# A two-helix binder on a Campylobacterales thioesterase domain

The target is a thioesterase domain-containing protein from Campylobacterales, a member of a broad class of enzymes that hydrolyse thioester bonds.

Target sequence: MEQLNYYPVRVYYEDTDCGGIVYHANYLKFCERARSEAFFQKGRLPESDEYSFVVKKIEAEYFTPAKLGDSLQVFTQTLEVKGASLSLKQEIWRQDTQSKKEEKIFTLTALIVCIKNGHAVKIPTTMKSQLIWS

The site combines three surfaces: a helix near the C-terminus (Thr125, Thr126, Lys128, Ser129), neighbouring strands that display Phe75, Trp93 and several polar or charged residues, and loops that include Glu2, Gln3, Leu4, Glu102 and Ile132 to Ser134. The binder is a 70-residue minibinder whose two helices both face the target, the second making most of the contacts. Structures and outcomes alike were computed by a prediction model, not measured, and real binding may differ.

Starting design: SELERLRREAARAKRELLRAKARFVEAERNNGPDSPETEETEAELERAIEEYAVALREYSDARQEERRRQ

This is the structural model for those sequences.
């Protein structure tokens, strides 16, 4: 059975600005946590001594702001895996615990590149199998 | 159902990925990283990875869409 690739987040004061809504850059933090969590659950780090993964490009869209106390779910899906890069889509949805309705908060598409010694390098083929989020 | 069909296709693609990975690891261990056998099995593994990524994306899209409708 493939794992469901979503990550729960509770919005706390530290995530919000003075207006009580999540500061826009913190959605990227939630997305990064979601990507990393798949590795942590397998007892691994999302990097190694030899290889790092860096975000080269993000396209983001903001829909409805999340607020203090909101329960969010981050969904992550791999779109494409190439030789030295992968692209993925992440969505953040608010869960209304009373109505069970969900509301879209934020989406991103990210291009991530494998780096070794400061240079883009081919992702080791065995490592690619670990980069398929569902 | 279509969702169940997509789930089965993703599962099959994952099994093929695991088989291809095993063949590549064995080839590299036995023949070294630059042998023709290692290159051939690596190419097979690359194809299996791509096929699995596509199958899993189709399943995940369908599952997410059904969840939103409910």
């Amino acid at each position: 059975m493939e794992q469901l690739n979503y990550y729960p987040v509770r919005v706390y004061y530290e995530d919000t600005d003075c207006g009580g809504i999540v500061y826009h850059a913190n959605y990227l933090k939630f997305c990064e946590r979601a990507r990393s969590e798949a590795f942590f659950q397998k007892g691994r780090l999302p990097e190694s001594d030899e290889y790092s993964f860096v975000v080269k490009k993000i396209e983001a869209e903001y829909f409805t702001p999340a607020k203090l106390g909101d329960s969010l779910q981050v969904f992550t899906q791999t779109l494409e895996v190439k030789g030295a890069s992968l692209s993925l889509k992440q969505e953040i949805w608010r869960q209304d615990t009373q109505s069970k309705k969900e509301e879209k908060i934020f989406t991103l598409t990210a291009l991530i590149v494998c780096i070794k010694n400061g240079h883009a390098v081919k992702i080791p083929t065995t490592m690619k199998s670990q980069l398929i989020w569902s | 159902s279509e969702l169940e069909r997509l789930r089965r296709e993703a599962a099959r693609a994952k099994r093929e990925l695991l088989r291809a990975k095993a063949r590549f690891v064995e080839a590299e261990r036995n023949n070294g990283p630059d042998s023709p056998e290692t290159e051939e099995t690596e190419a097979e593994l690359e194809r299996a990875i791509e096929e699995y990524a596509v199958a899993l994306r189709e399943y995940s899209d369908a599952r997410q869409e059904e969840r939103r409708r409910q």

Each variant was built on the running best, which at first was this starting design.

## The two helices across the site

The first variant combined Phe24 to Val, Glu46 to Leu and Ala53 to Glu. In the binder, Phe24 lay against target Thr126, Glu46 hydrogen-bonded to Thr125 and formed a salt bridge with Lys128, and Ala53 sat on Ile132. The variant ranked worse, and the running best was kept. The model gave no trustworthy placement for it, so its new contacts are unknown. One plausible factor is that leucine cannot pair with Lys128 as glutamate does, but the three mutations were not separated.

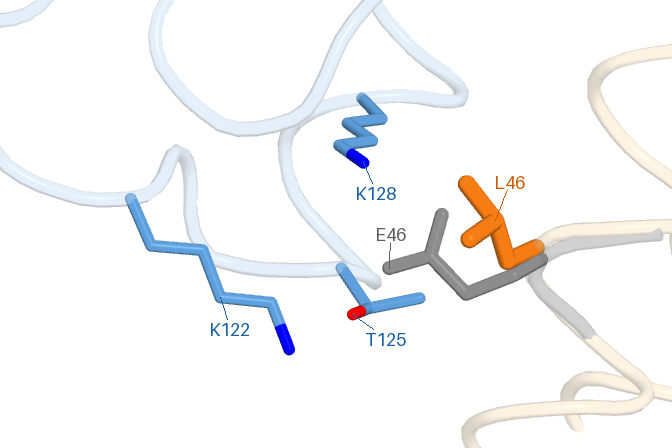
Close-up of Glu46 to Leu laid onto the earlier design's pose, near target Lys122, Thr125 and Lys128; old side chain gray, new one orange, target residues blue. These views use one predicted model apiece and draw its polar contacts as dashes; the text goes by what most predictions agree on, which may be fewer bonds.

The next variant carried a single mutation, Arg67 to Gln, on the binder's second helix. Arg67 had packed against target Phe75 and formed a salt bridge with Glu102. Predicted affinity was lower, and the arginine stayed. No reliable pose came with the result, but glutamine has no charge to offer Glu102, which probably contributed.

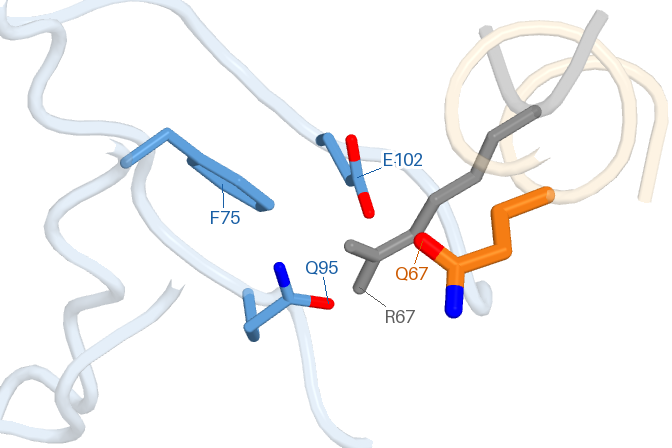
Close-up of Arg67 to Gln, with target residues Phe75, Gln95 and Glu102.

Three second-helix mutations followed together: Glu46 to Asp, Ile49 to Phe and Gln64 to His. Glu46 held its contacts with Thr125 and Lys128, Ile49 rested on the Lys128 side chain, and Gln64 touched Phe75. The combination was predicted to impair binding and was dropped. Its pose was too uncertain to interpret. Aspartate keeps the negative charge but is shorter, which may have weakened its reach, though any of the three could be responsible.

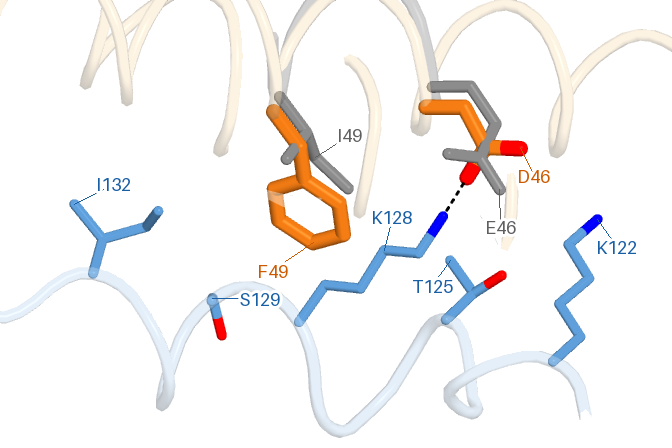
Close-up of Ile49 to Phe and Glu46 to Asp, with target residues Lys122, Thr125, Lys128, Ser129 and Ile132.

Another triple variant joined Glu42 to Ala, Glu50 to Asp and Arg63 to Trp. Glu42 had a salt bridge with target Lys122 and a hydrogen bond to Thr125, Glu50 had no steady partner, and Arg63 packed on Leu4. The variant ranked worse, leaving the running best unchanged. Again the modelled placement could not be relied on. Alanine at 42 gives up a charge that had faced a lysine, a possible cause that this combination cannot isolate.

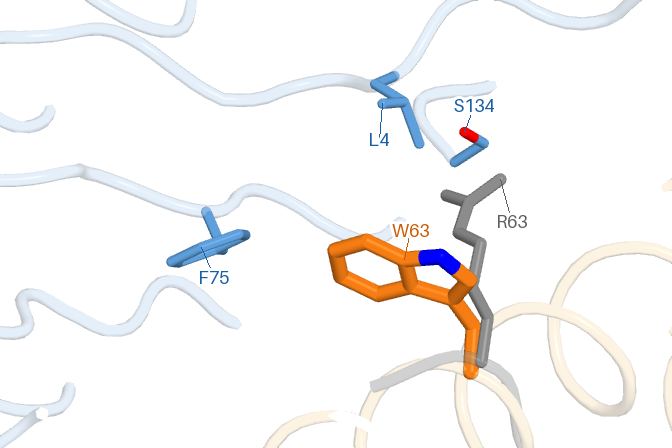
Close-up of Arg63 to Trp laid onto the earlier design's pose, with target residues Leu4, Phe75 and Ser134.

## Small side chains in the middle of the second helix

Ala53 to Leu was paired with Asp61 to Ala. Ala53 had touched target Ile132, while Asp61 had hydrogen-bonded to Gln77. The pair was predicted to be neutral and was not carried forward. Leu53 reached Thr78 as well as Ile132, but Ala61 had no steady contact. The whole pose shifted: Lys21 gained a hydrogen bond to Ser129, while contacts from Arg57, Arg63 and Gln64 to the target were lost. Added nonpolar contact may have been offset by these losses.

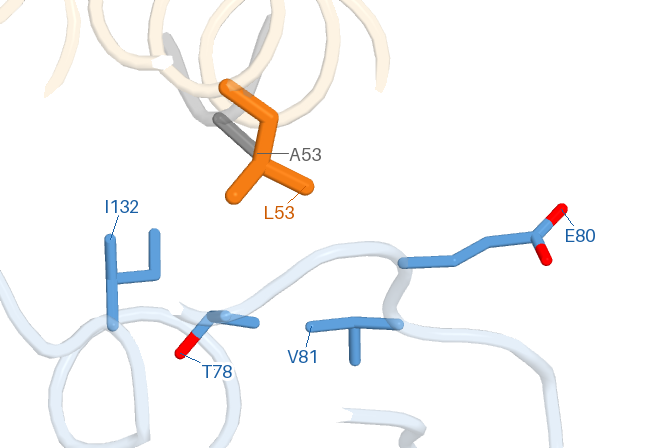
Close-up of Ala53 to Leu, with target residues Thr78, Glu80, Val81 and Ile132.

Ser60 to Ala was then tested alone. The serine had made only marginal contact with target Gln77 and Ser134. Predicted affinity was essentially unchanged, and serine was retained. The variant's pose was not dependable, but removing a hydroxyl with so little to do would be expected to cost little.

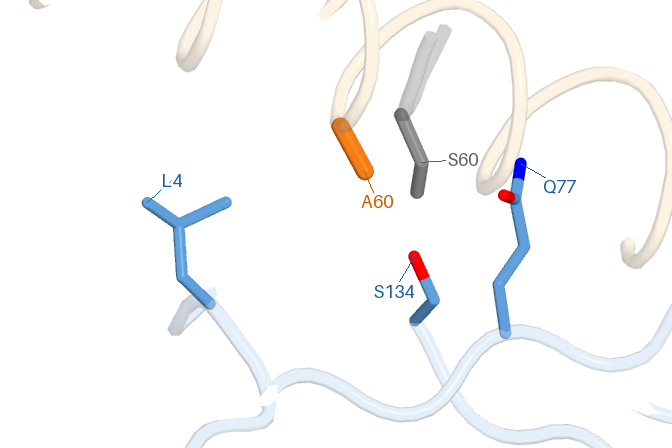
Close-up of Ser60 to Ala, with target residues Leu4, Gln77 and Ser134.

## Around Leu4 and Ile132

At position 63, a single mutation replaced Arg with Tyr. The arginine had packed on target Leu4. The modelled interaction got stronger, and Tyr63 entered the running best. It still packed on Leu4, so the list of contacts does not show the gain. An aromatic ring may simply suit this nonpolar neighbour better than a charged chain.

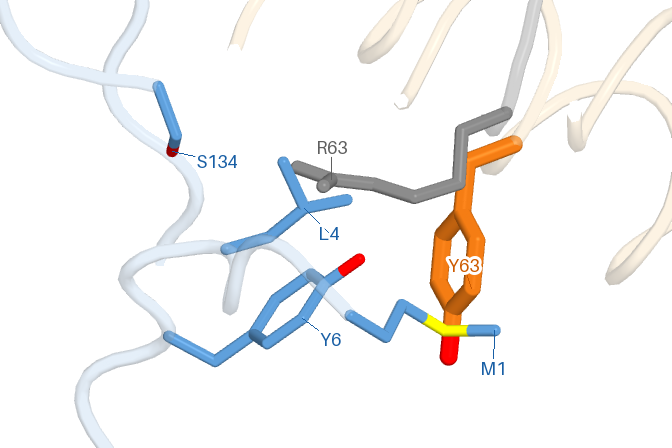
Close-up of Arg63 to Tyr, with target residues Met1, Leu4, Tyr6 and Ser134.

Lys21 to Glu on the first helix was combined with Ala53 to Val on the second. Lys21 had packed on target Thr126, and Ala53 on Ile132. This variant ranked better, and both mutations were carried forward. Glu21 hydrogen-bonded to Ser129, Val53 touched Thr78 and Ile132, and Tyr52 lost its hydrogen bond to Glu2. Valine offers more nonpolar surface than alanine, which may have helped, but the contribution of each mutation is unresolved.

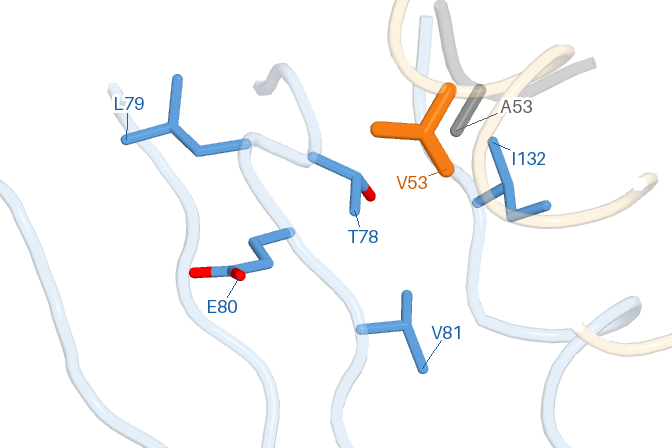
Close-up of Ala53 to Val, with target residues Thr78, Leu79, Glu80, Val81 and Ile132.

## The strands around Phe75 and Trp93

Leu56 to Asn, Gln64 to Leu and Arg68 to Glu were introduced together. Leu56 had packed on target Met1 and Ser134, Gln64 on Phe75, and Arg68 on Trp93 with a salt bridge to Glu102. The trio was predicted to be beneficial and became part of the running best. Asn56 hydrogen-bonded to the backbone of Trp133, Leu64 spread over Leu4, Phe75, Glu91 and Trp93, and Glu68 kept Trp93 while pairing with Lys104. Tyr52 also gained a hydrogen bond to Ser134. Leucine's nonpolar fit to Phe75 and Trp93 is a likely contributor, though not one proven by this grouped change.

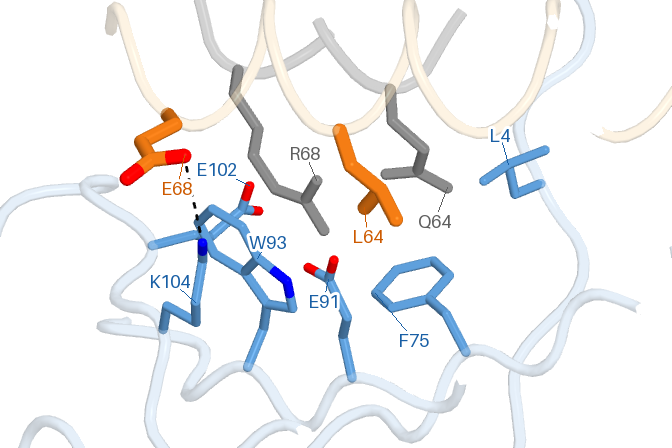
Close-up of Gln64 to Leu and Arg68 to Glu, with target residues Leu4, Phe75, Glu91, Trp93, Glu102 and Lys104.

## The N-terminal loop

Tyr52 to Val and Tyr59 to Phe came next. Tyr52 packed on target Ile132 and hydrogen-bonded to Ser134, and Tyr59 lay on Leu4. Predicted affinity was higher, so both mutations were kept. Val52 still covered Ile132, and Phe59 touched Glu2 and Gln3 as well as Leu4. Leu3 and Glu4 of the binder also came up against Glu2, the latter an unfavourable pairing of like charges, while Asn56 lost its hydrogen bond to Trp133. The broader contact of Phe59 may have outweighed the lost polar contacts, but the pair was not split.

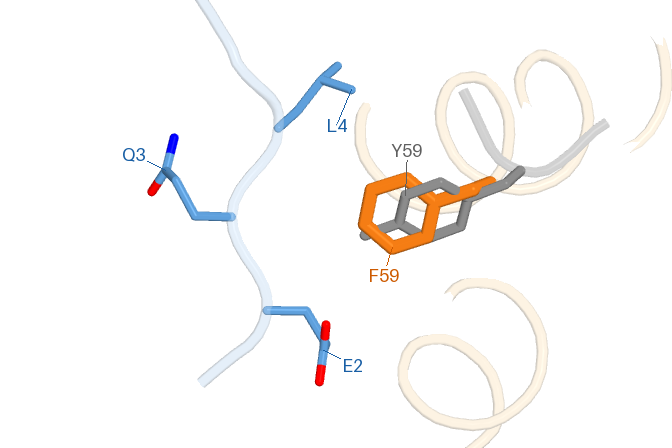
Close-up of Tyr59 to Phe, with target residues Glu2, Gln3 and Leu4.

Arg7 to Tyr tested the first helix on its own. Arg7 had formed a salt bridge with target Glu2 and hydrogen-bonded to the backbone of Gln3. The result was neutral, and Arg7 remained. Tyr7 packed on Glu2 without the salt bridge. Aromatic contact may have roughly compensated for the lost charge pairing.

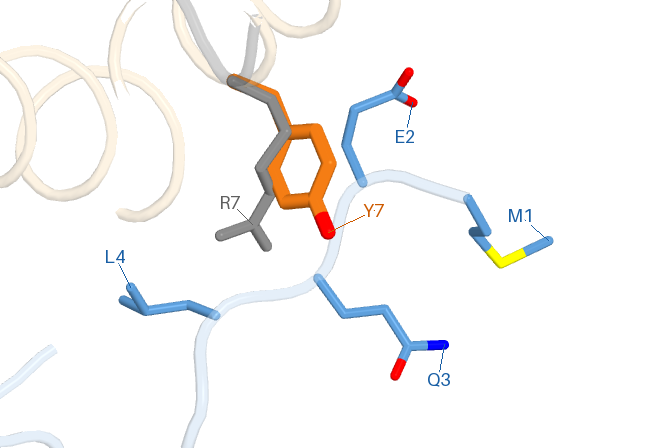
Close-up of Arg7 to Tyr, with target residues Met1, Glu2, Gln3 and Leu4.

## Ile132 and the neighbouring edge

Glu40 to Arg was joined with Val52 to Lys. Glu40 had no steady target contact, and Val52 packed on Ile132. The variant ranked about level with the running best, which did not change. Arg40 also found no partner, while Lys52 still lay on Ile132. Lysine's long carbon chain can cover a nonpolar neighbour, a likely reason the swap was tolerated.

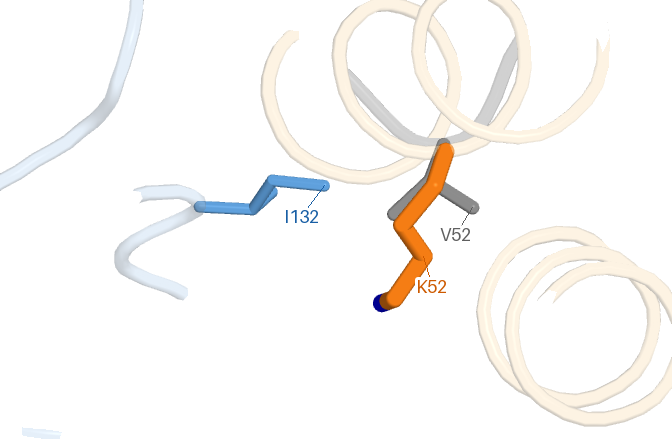
Close-up of Val52 to Lys, with target residue Ile132.

The same Val52 to Lys mutation was then combined with Ala11 to Glu and Asn31 to Leu, two positions with no steady contact to the target. No meaningful change was predicted, and none of the three was adopted. Glu11 and Leu31 remained without partners, and Lys52 again covered Ile132. Changes away from the interface would be expected to matter little to direct contact.

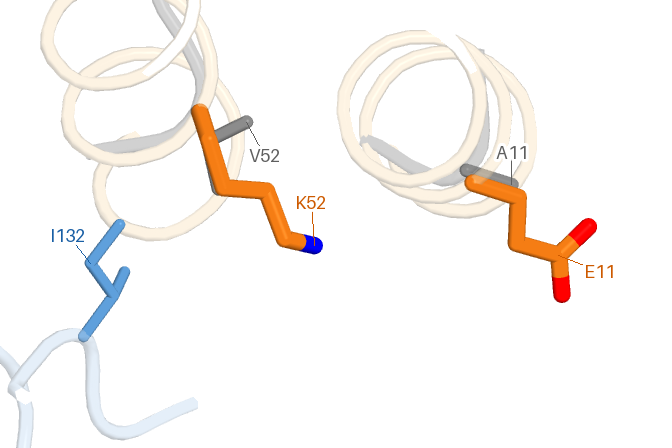
Close-up of Val52 to Lys and Ala11 to Glu, with target residue Ile132.

Glu50 to Gln altered another second-helix residue that lacked a steady partner. Predicted affinity held level, and glutamate stayed. Gln50 did hydrogen-bond to the backbone of target Val81, but a single polar contact at the edge may add little overall.

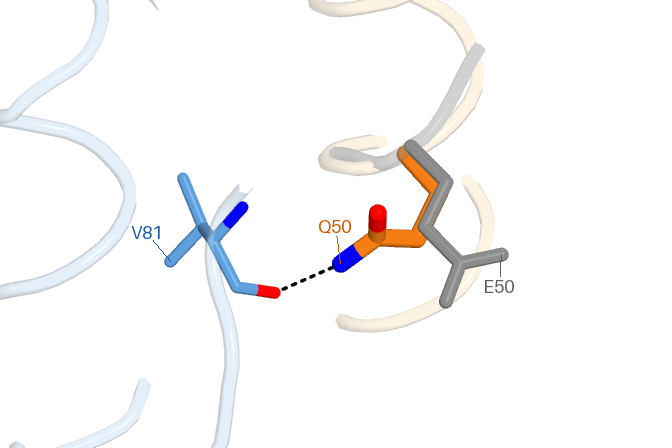
Close-up of Glu50 to Gln, with target residue Val81.

## Nonpolar and charged contacts side by side

Leu64 to Arg was a single mutation at the residue spanning target Leu4, Phe75, Glu91 and Trp93. The variant ranked far worse and was rejected. Arg64 formed salt bridges with Glu91 and Glu102 and still packed on Trp93, but its contacts with Leu4 and Phe75 were gone. The new charge pairs apparently did not repay the lost nonpolar contact.

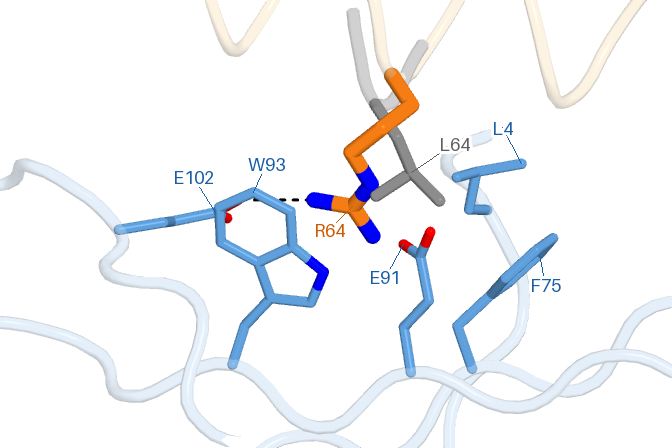
Close-up of Leu64 to Arg, with target residues Leu4, Phe75, Glu91, Trp93 and Glu102.

Arg7 to Tyr returned alongside Ala10 to Lys and Val52 to Lys. Arg7 held Glu2 and Gln3, Ala10 had no steady contact, and Val52 sat on Ile132. The combination was predicted to be neutral and was left out. Tyr7 packed on Glu2, Lys52 on Ile132, and Lys10 only grazed Leu4 and Ser134. As before, the replacement side chains at 7 and 52 probably preserved enough contact.

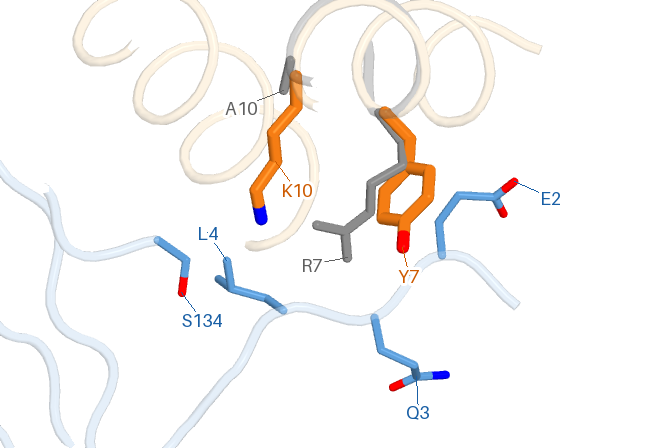
Close-up of Arg7 to Tyr and Ala10 to Lys, with target residues Glu2, Gln3, Leu4 and Ser134.

Phe59 to Gln was paired with Arg67 to Asn. Phe59 covered target Glu2, Gln3 and Leu4. Arg67 hydrogen-bonded to Gln73, packed on Phe75 and Trp93, and formed a salt bridge with Glu102. Binding was predicted to be greatly impaired, and both original residues stayed. Gln59 kept only Leu4, while Asn67 kept Trp93 and a hydrogen bond to Glu102. Loss of the positive charge at 67 is one likely factor, but the two effects cannot be separated.

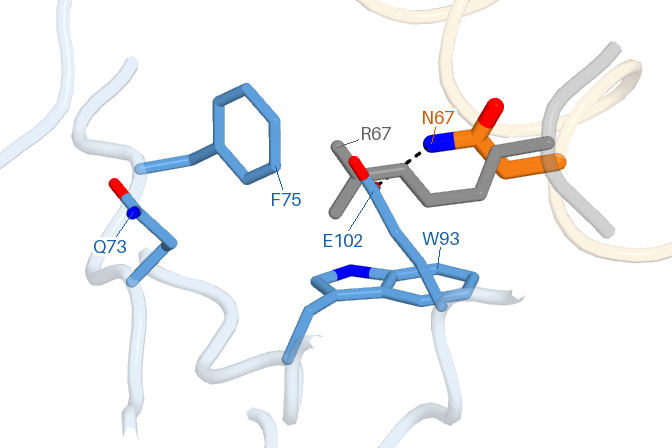
Close-up of Arg67 to Asn, with target residues Gln73, Phe75, Trp93 and Glu102.

A further variant united Arg7 to Tyr, Leu45 to Ala and Glu50 to Gln. Arg7 contacted Glu2 and Gln3, Leu45 packed on Thr125, and Glu50 had no steady partner. It ranked about the same, so the running best stood. Tyr7 kept Glu2, Gln50 reached the backbone of Val81, and Ala45 scarcely met Thr125. Phe24 newly packed on Thr125, which may have covered for the smaller alanine.

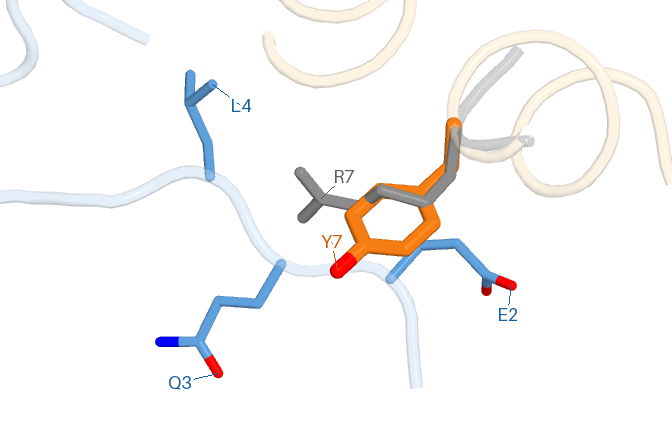
Close-up of Arg7 to Tyr, with target residues Glu2, Gln3 and Leu4.

Finally, Val52 to Lys was examined by itself, with Val52 again packed on target Ile132. It was predicted to be neutral, and valine was retained. Lys52 kept the contact with Ile132, and Asn56 regained its hydrogen bond to the backbone of Trp133, while Val53 lost contact with Leu79. The lysine chain's nonpolar portion probably suffices here.

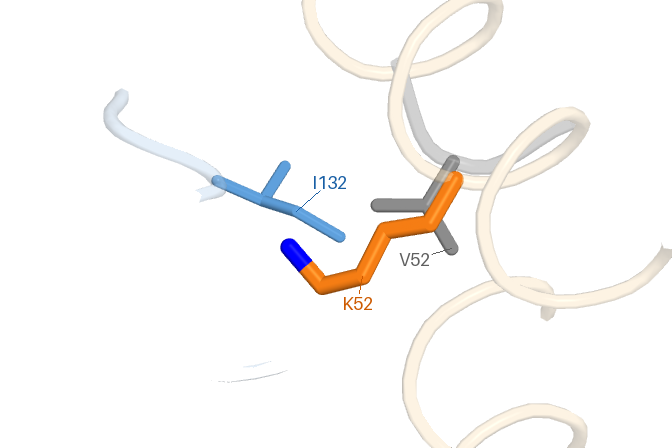
Close-up of Val52 to Lys, with target residue Ile132.

The overall best was therefore the design carrying Glu21, Val52, Val53, Asn56, Phe59, Tyr63, Leu64 and Glu68. It ranked far better than the starting design, with a confidently modelled interface.

Final design: SELERLRREAARAKRELLRAEARFVEAERNNGPDSPETEETEAELERAIEEVVVANREFSDAYLEERERQ

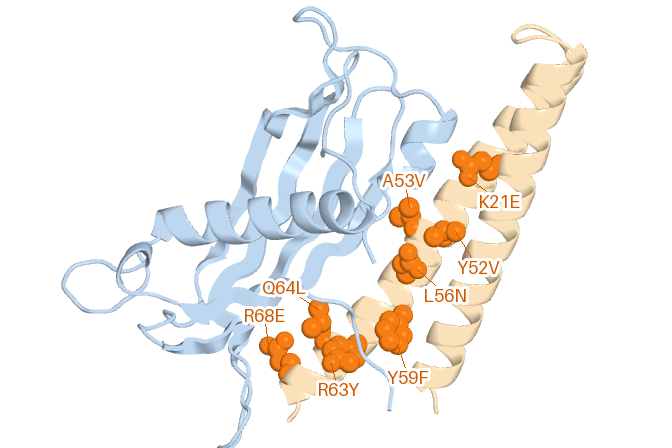
The whole final complex, with the target pale blue, the binder pale orange and the side chains that differ from the start shown as orange spheres.

## What this target wants from a binder

The predictions favor a second helix that carries most of the interface. At its centre, position 64 favors a nonpolar side chain against Leu4, Phe75 and Trp93: leucine was far better than arginine there, even though arginine gained salt bridges. Beside it, position 67 favors arginine facing Glu102. Glutamine alone ranked worse, and asparagine appeared in a far worse pair.

Around Leu4, tyrosine at 63 has direct support over arginine. Phenylalanine at 59 looks favorable, but it was only changed alongside other residues. The same caution applies to valine at 53, asparagine at 56, and the glutamates at 21 and 68, although Glu68 has a sensible partner in Lys104. Near Lys128, keeping Glu46 is prudent: leucine and aspartate both appeared in weaker combinations, neither tested alone.

Some positions are forgiving. Position 52 accepts valine or lysine against Ile132, position 7 accepts arginine or tyrosine near Glu2, and position 50 accepts glutamate or glutamine.

The predictions advise against putting charge into the nonpolar patch at 64 or removing the positive charge at 67. They also caution against counting contacts as proof of improvement, since several variants gained a hydrogen bond without ranking any better.